# Designing a minibinder for a DUF6285 protein

The target is a DUF6285 domain-containing protein from Alcaligenaceae, possibly a single domain of it.

Target sequence: MNNRPYGNELLHAARQALLDGLLPLLPADRTYDALMIANAMAIAARELESRGWPDDRVNDQIARFYRDLGLGDAGASEAGLALKIRNRLIDKSQYPRLRVLLLAMTREKLAISNPKHLRK

Starting binder, 69 residues: MEIFKDEDDKQNGALRILLILALAVSNSGIRLSPKEVKEMVEEMKELTGDKEIIELAELLAKEYINKNQ

Here is the predicted structure of the unmutated complex.
């Protein structure tokens, strides 16, 4: 389980509170400023997400999988992997390797997230 | 959630569902309702007979629902 909340998650929460709770209360001539602040929060959150999220071990496994397939370094993250699978960018001959990767990643996440399962 | 036409498409869909469930359990940026999670597991079972993948998807779904009640 990732430790929470992270800076990017705090920024998304603050942005949501601004847009949902504060923006409707502002005078019309302050609406643009609030939207620009919310956008700045979203940009900062995306930058934090790209700087090495706490699951770097998983990202390293994905990057290695990409190198084994001859893929570039782009998108060596769980979200990037999901996008490649969705877009059919992983050849079907590689599905056995992808399965091995995904099972390993999943078991690691479950061991962290649910220690009770491991004791059973 | 997707239309799958052949066995390769079905395997792709099953692997994708497993990854999305794993991401949801570990990443607060993914929000799924209990209904959506249960539907994803049922779709997984229609896409693959791979009992190991199905078992892990069920465990992920159970963990996600328990954490987000």
């Amino acid at each position: 389980m990732n430790n929470r909340p992270y800076g990017n998650e705090l920024l998304h929460a603050a942005r949501q509170a601004l847009l949902d709770g504060l923006l409707p209360l502002l005078p019309a001539d302050r609406t643009y400023d609030a939207l620009m602040i919310a956008n700045a929060m979203a940009i900062a959150a995306r930058e934090l997400e790209s700087r090495g999220w706490p699951d770097d071990r998983v990202n390293d496994q994905i990057a290695r999988f990409y190198r084994d397939l001859g893929l570039g370094d782009a998108g060596a993250s769980e979200a990037g992997l999901a996008l490649k699978i969705r877009n059919r960018l992983i050849d079907k001959s590689q599905y056995p390797r992808l399965r091995v990767l995904l099972l390993a990643m999943t078991r690691e996440k479950l061991a962290i997230s649910n220690p009770k399962h491991l004791r059973k | 959630m997707e239309i799958f036409k052949d066995e390769d498409d079905k395997q792709n869909g099953a692997l994708r569902i497993l990854l999305i469930l794993a991401l949801a359990v570990s990443n607060s940026g993914i929000r799924l309702s209990p209904k959506e999670v249960k539907e994803m597991v049922e779709e997984m079972k229609e896409l693959t007979g791979d009992k190991e993948i199905i078992e892990l998807a069920e465990l992920l779904a159970k963990e996600y629902i328990n954490k987000n009640q």

The target's site is largely helical, with nonpolar residues such as Ile85, Leu102 and Leu110 among charged ones such as Glu78, Arg86, Lys92 and Arg99. The binder meets it mainly through helices 1 and 3.

Every structure and outcome here is computed, and none is measured. Each variant carries replacements in the binder and is compared with the parent sequence, the best design so far.

## Variant 1

What does Arg16Glu do in helix 1?

Result: Predicted binding is greatly improved. Arg16 lies against target Ile85 and Arg86, bringing like charges together. Glu16 keeps that packing and forms a salt bridge with Arg86, so the gain probably comes from turning repulsion into attraction. The binder also shifts. This becomes the parent sequence.

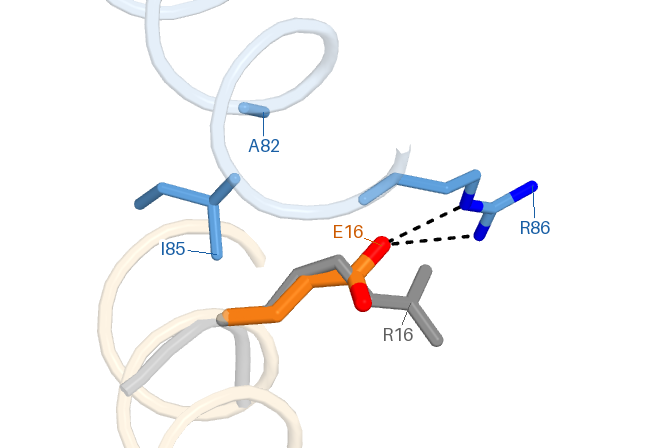
Arg16Glu near target Ala82, Ile85 and Arg86, with the old side chain gray, the new one orange and target residues blue. Each close-up shows one of several predicted models, with close polar atoms joined by dashes; the text counts only contacts that most of the models share.

## Variant 2

How does Asp8Gln, early in helix 1, fare?

Result: It is expected to hurt. Neutral Gln8 still touches target Lys92 but loses the aspartate's salt bridge. The binder shifts, and its Asn12 loses hydrogen bonds to target Arg88 and the Ile85 backbone. The charge may help hold this end of the helix in place.

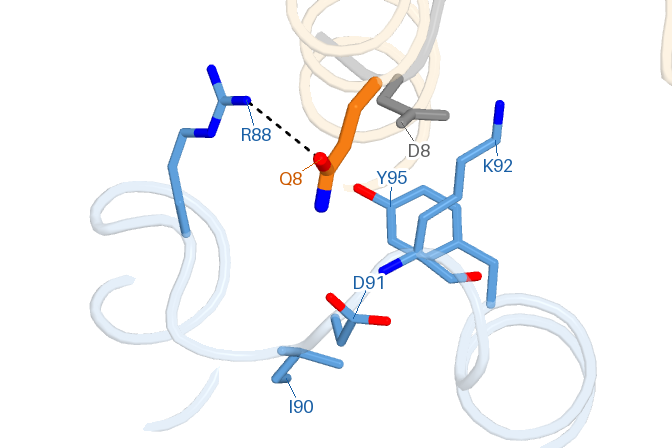
Asp8Gln near target Arg88, Lys92 and Tyr95.

## Variant 3

What follows from Ile20Thr/Glu63Arg/Lys67Arg?

Result: Predicted binding is essentially unchanged. Positions 20 and 67 make no steady target contact before or after. In helix 3, Arg63 hydrogen-bonds to target Ser113, which Glu63 only rests against. The pose shifts, and the parent sequence stays.

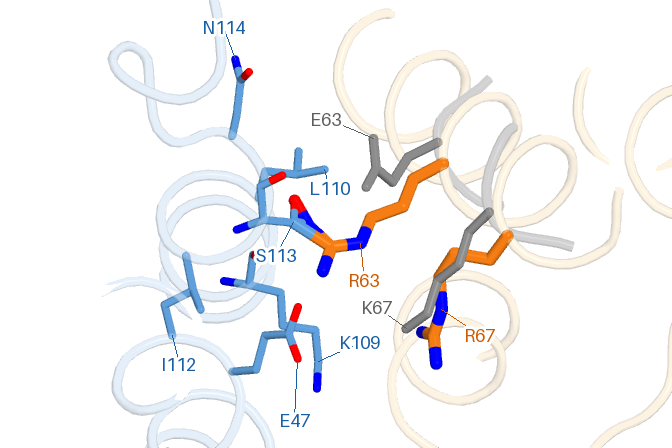
Glu63Arg/Lys67Arg near target Leu110, Ser113 and Asn114.

## Variant 4

What is the effect of Leu19Arg/Asp50Tyr/Leu56Met?

Result: Predicted binding is greatly reduced, with no reliable pose. In the parent sequence, Leu19 sits among target Glu78, Leu81, Ala82 and Leu102, loop residue Asp50 pairs with target Arg99, and Leu56 meets target Leu103, Thr106 and Arg107. Putting a charge in a mostly nonpolar patch and removing a salt bridge could both be costly.

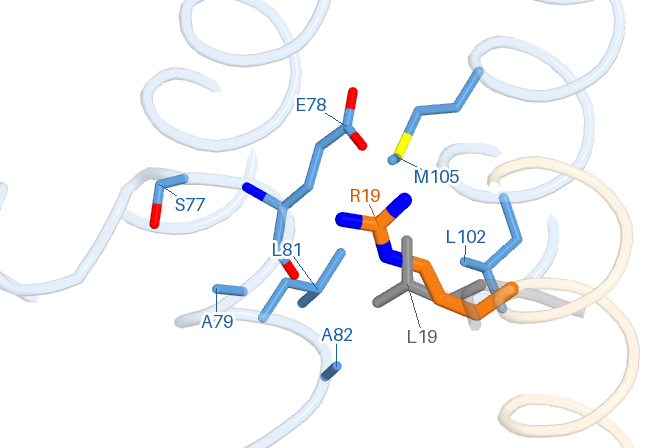
Leu19Arg near target Glu78, Leu81, Ala82 and Leu102.

## Variant 5

How does the design respond to Glu16Lys?

Result: This is expected to hurt badly, and no dependable complex emerges. Lysine removes the salt bridge to target Arg86 and restores a positive charge at position 16. As with the original arginine, repulsion is the likely problem.

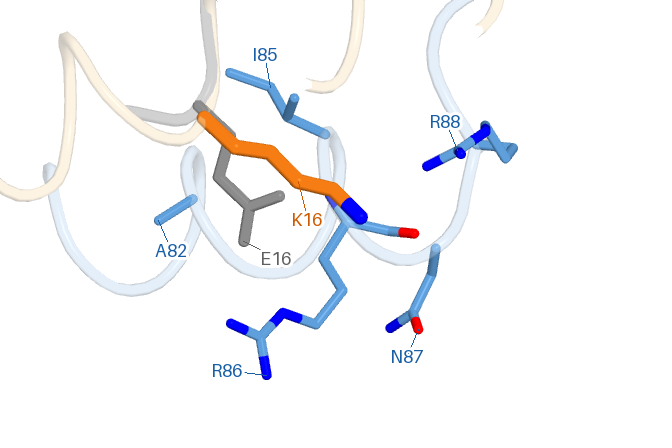
Glu16Lys laid onto the earlier pose, near target Ile85, Arg86 and Arg88.

## Variant 6

What happens with Asp9Ala/Leu23Lys/Leu59Phe?

Result: Predicted binding is sharply reduced, and the binder's placement is uncertain. Alanine cannot keep Asp9's salt bridge to target Arg88. The other replacements alter Leu23, against target Glu78 and Ala79, and Leu59, against target Leu110 and His117. Their separate effects are unknown.

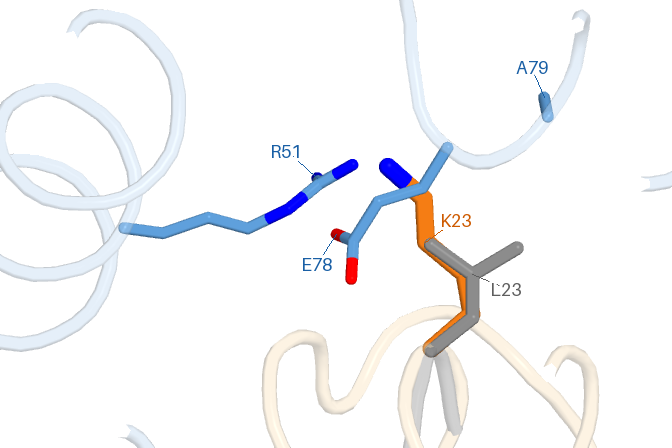
Leu23Lys laid onto the earlier pose, near target Glu78 and Ala79.

## Variant 7

Where does Ser26Trp/Asn27Glu/Lys62Tyr lead?

Result: It is expected to hurt greatly, leaving no trustworthy pose. Of these positions, only Ser26 steadily contacts the target in the parent sequence, hydrogen-bonding to Lys109. Bulky tryptophan may not fit there, though the other replacements could contribute.

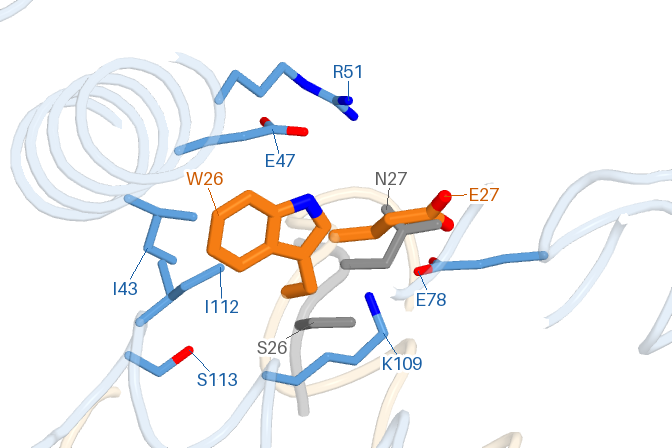
Ser26Trp/Asn27Glu near target Glu78, Lys109 and Ile112.

## Variant 8

What does Leu19Met/Glu63Arg/Lys67Arg do?

Result: Predicted binding is improved. Longer, flexible Met19 keeps leucine's contacts and also reaches target Ile85 and Met105. Arg63 lies against target Leu110 and hydrogen-bonds to its backbone and to Ser113, while Arg67 makes no steady contact. Both arginines appear in variant 3 without a net gain, which points to Met19 without isolating it. All three pass into the parent sequence.

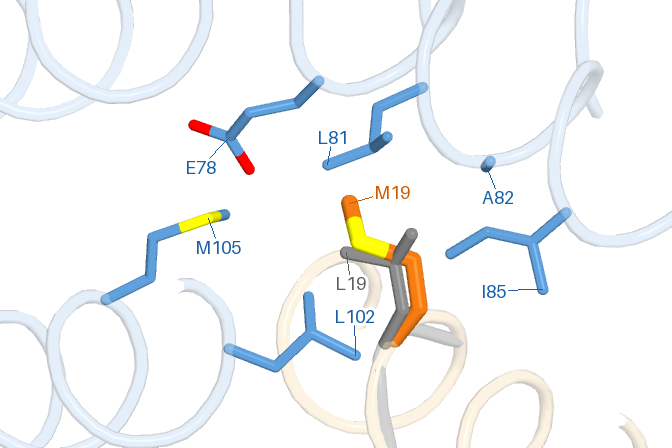
Leu19Met, with the old binder laid onto the new pose, near target Leu81, Ile85, Leu102 and Met105.

## Variant 9

How does Leu23Glu fare in helix 1?

Result: Predicted binding is reduced. Leu23 rests against target Glu78, whereas Glu23 puts a negative charge beside that acid. Repulsion and lost packing are the likely causes.

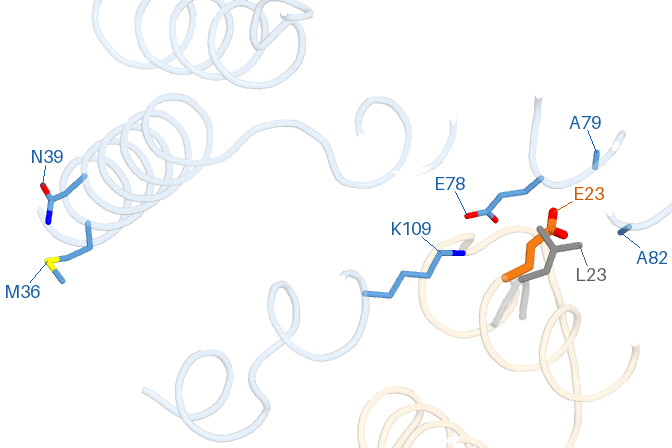
Leu23Glu near target Glu78, Ala79 and Lys109.

## Variant 10

What comes of Ala22Ser/Glu52Asn/Ile53Gln?

Result: The set is expected to hurt severely and yields no reliable pose. Neutral asparagine cannot reproduce Glu52's salt bridges to target Arg99 and Arg107. Ala22, against target Lys109, and Ile53, against target Arg99, both become polar, which may weaken packing too.

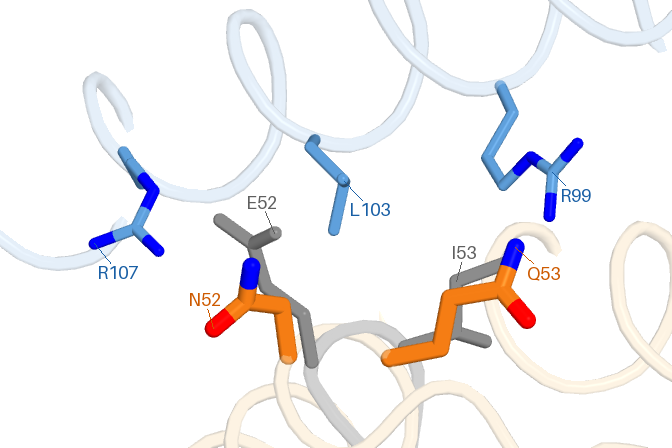
Glu52Asn/Ile53Gln near target Arg99, Leu103 and Arg107.

## Variant 11

What is the effect of Glu16Gly/Ser26Lys/Arg63Gln?

Result: Predicted binding is reduced. Gly16 loses the bridge to target Arg86 and only grazes Ile85. Lys26 gains salt bridges to target Asp55 and Glu78 but trades serine's hydrogen bond to Lys109 for a nearby like charge. Gln63 still bonds to target Ser113 but leaves Leu110. The new bridges apparently fail to offset the losses.

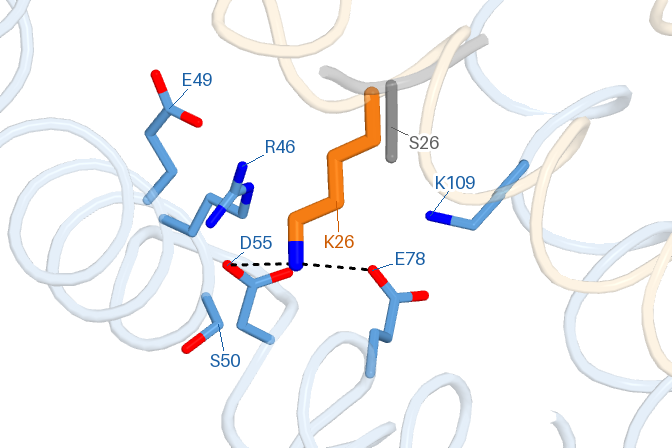
Ser26Lys near target Asp55, Glu78 and Lys109.

## Variant 12

How does Glu16Gln/Ser28Asn/Leu60Glu compare?

Result: Predicted binding is much reduced, with no convincing placement. Gln16 lacks the charge that pairs with target Arg86, and Glu60 puts an acid where leucine meets target Thr106 and Leu110. Either could matter. Loop residue Ser28 has no steady contact to lose.

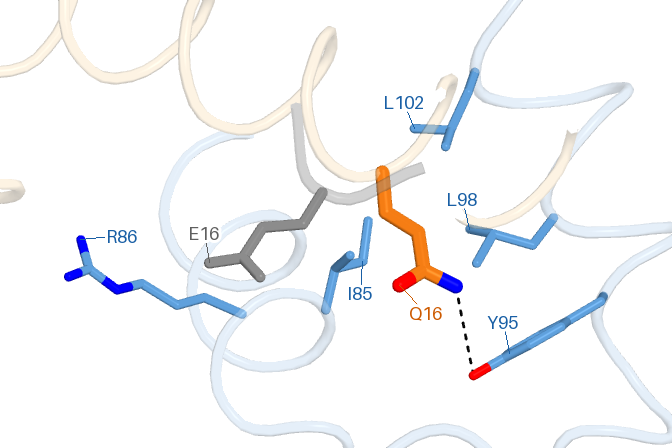
Glu16Gln near target Ile85, Arg86 and Tyr95.

## Variant 13

What follows from Phe4Tyr/Ile20Thr/Ala22Ile?

Result: The combination is expected to help. Ala22 touches only target Lys109, while larger Ile22 also reaches Leu102 and Met105. Tyr4 and Thr20 make no steady contact, so fuller packing at 22 is the likeliest explanation. Binder Ser26 gains a hydrogen bond to target Glu78, while Asn12 and Arg63 lose theirs to the target backbone at Ile85 and Leu110. All three replacements join the parent sequence.

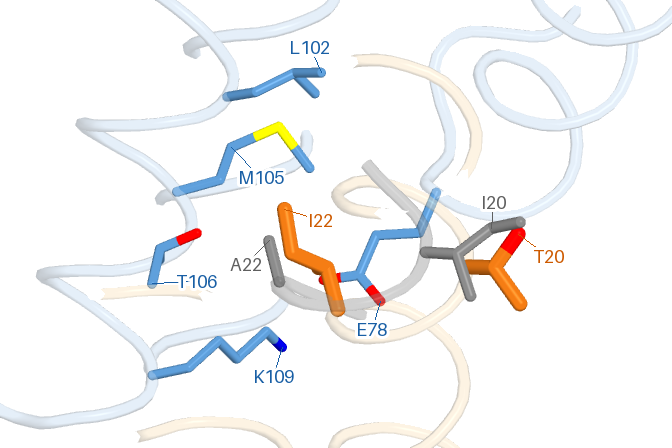
Ala22Ile/Ile20Thr near target Leu102, Met105 and Lys109.

## Variant 14

What happens with Leu23Arg/Glu52Ser/Leu59Ile?

Result: Predicted binding is greatly reduced. Arg23 and Ile59 keep touching target Glu78 and Leu110, respectively. Short Ser52, however, loses the salt bridges to target Arg99 and Arg107 and the contact with Leu103. Binder residues Glu16, Leu56 and Leu60 also lose some packing. Position 52 is the leading suspect.

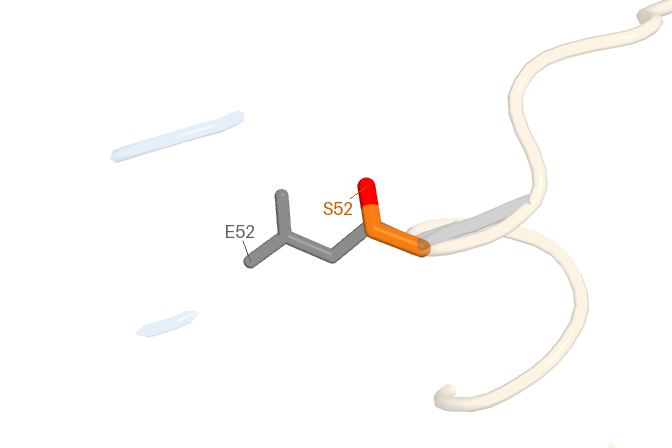
Glu52Ser, with the old binder laid onto the new pose and no target residue close enough to draw.

## Variant 15

How does Asn12Glu/Leu15Trp/Asp50Lys fare?

Result: It is expected to hurt heavily, and the pose is unresolved. In the parent sequence, Asn12 hydrogen-bonds to target Arg88 and Tyr95, and Leu15 nestles among target Tyr95, Leu98, Arg99 and Leu102. Tryptophan may crowd that space, while Lys50 may repel Arg99, the aspartate's former partner.

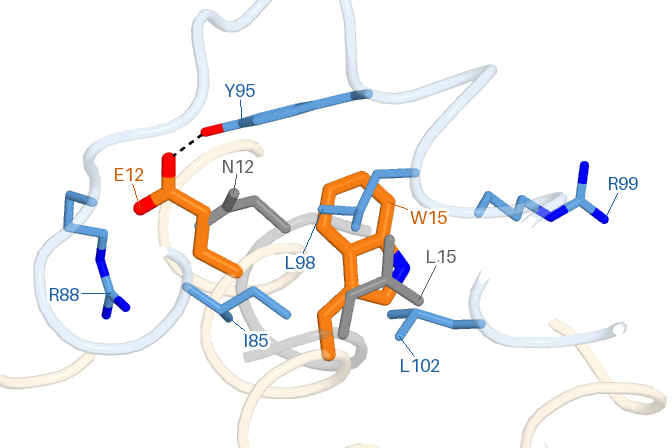
Leu15Trp/Asn12Glu near target Arg88, Tyr95, Leu98 and Leu102.

## Variant 16

What does Asp8Leu/Gln11Leu/Asp50Gln do?

Result: Predicted binding is strongly reduced. Leu8 loses the salt bridge to target Lys92, and Gln50 exchanges the bridge to target Arg99 for a hydrogen bond and packing. Leu11 rests on target Tyr95, as glutamine does. Binder Asp9 also loses its bridge to target Arg88. The lost charge pairs probably account for the decline.

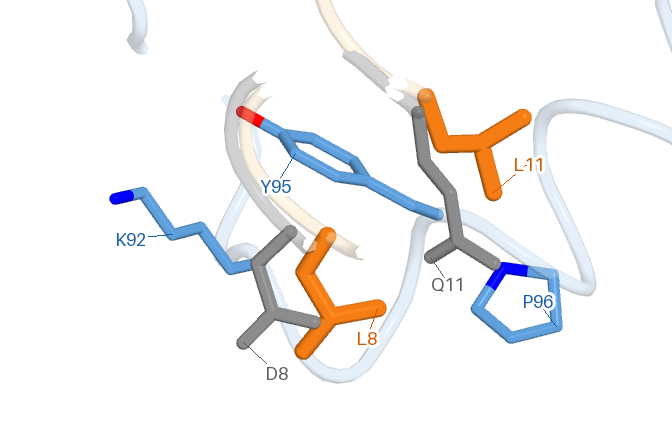
Asp8Leu/Gln11Leu, with the old binder laid onto the new pose, near target Lys92 and Tyr95.

## The final design

Variant 13 is the best overall, with a confidently modelled interface and predicted binding greatly improved over the start. It carries Phe4Tyr/Arg16Glu/Leu19Met/Ile20Thr/Ala22Ile/Glu63Arg/Lys67Arg.

Final sequence: MEIYKDEDDKQNGALEILMTLILAVSNSGIRLSPKEVKEMVEEMKELTGDKEIIELAELLAKRYINRNQ

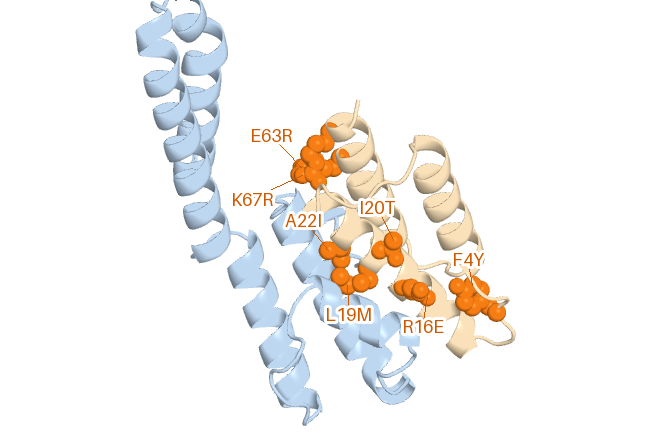
The final complex, with the target pale blue, the binder pale orange and side chains that differ from the start as orange spheres.

## What this target wants

The predictions favor acids facing the target's basic residues: binder Asp8 at Lys92, Asp9 at Arg88, Glu16 at Arg86, Asp50 at Arg99, and Glu52 at Arg99 and Arg107. Single replacements support positions 8 and 16 most directly, although the final model shows Glu16 against Arg86 without the earlier salt bridge.

They also favor nonpolar packing, with binder Leu15, Leu18, Met19 and Ile22 around target Leu102, and binder Leu56, Leu59 and Leu60 along target Leu103, Thr106 and Leu110. Binder Asn12, Ser26 and Arg63 supply hydrogen bonds.

The clearest things to avoid are a positive charge at binder position 16, an acid at 23 and loss of the charge at 8. On evidence from combined replacements, the predictions also disfavor removing the other acids, placing charges at 19 or 60, and tryptophan at 15 or 26.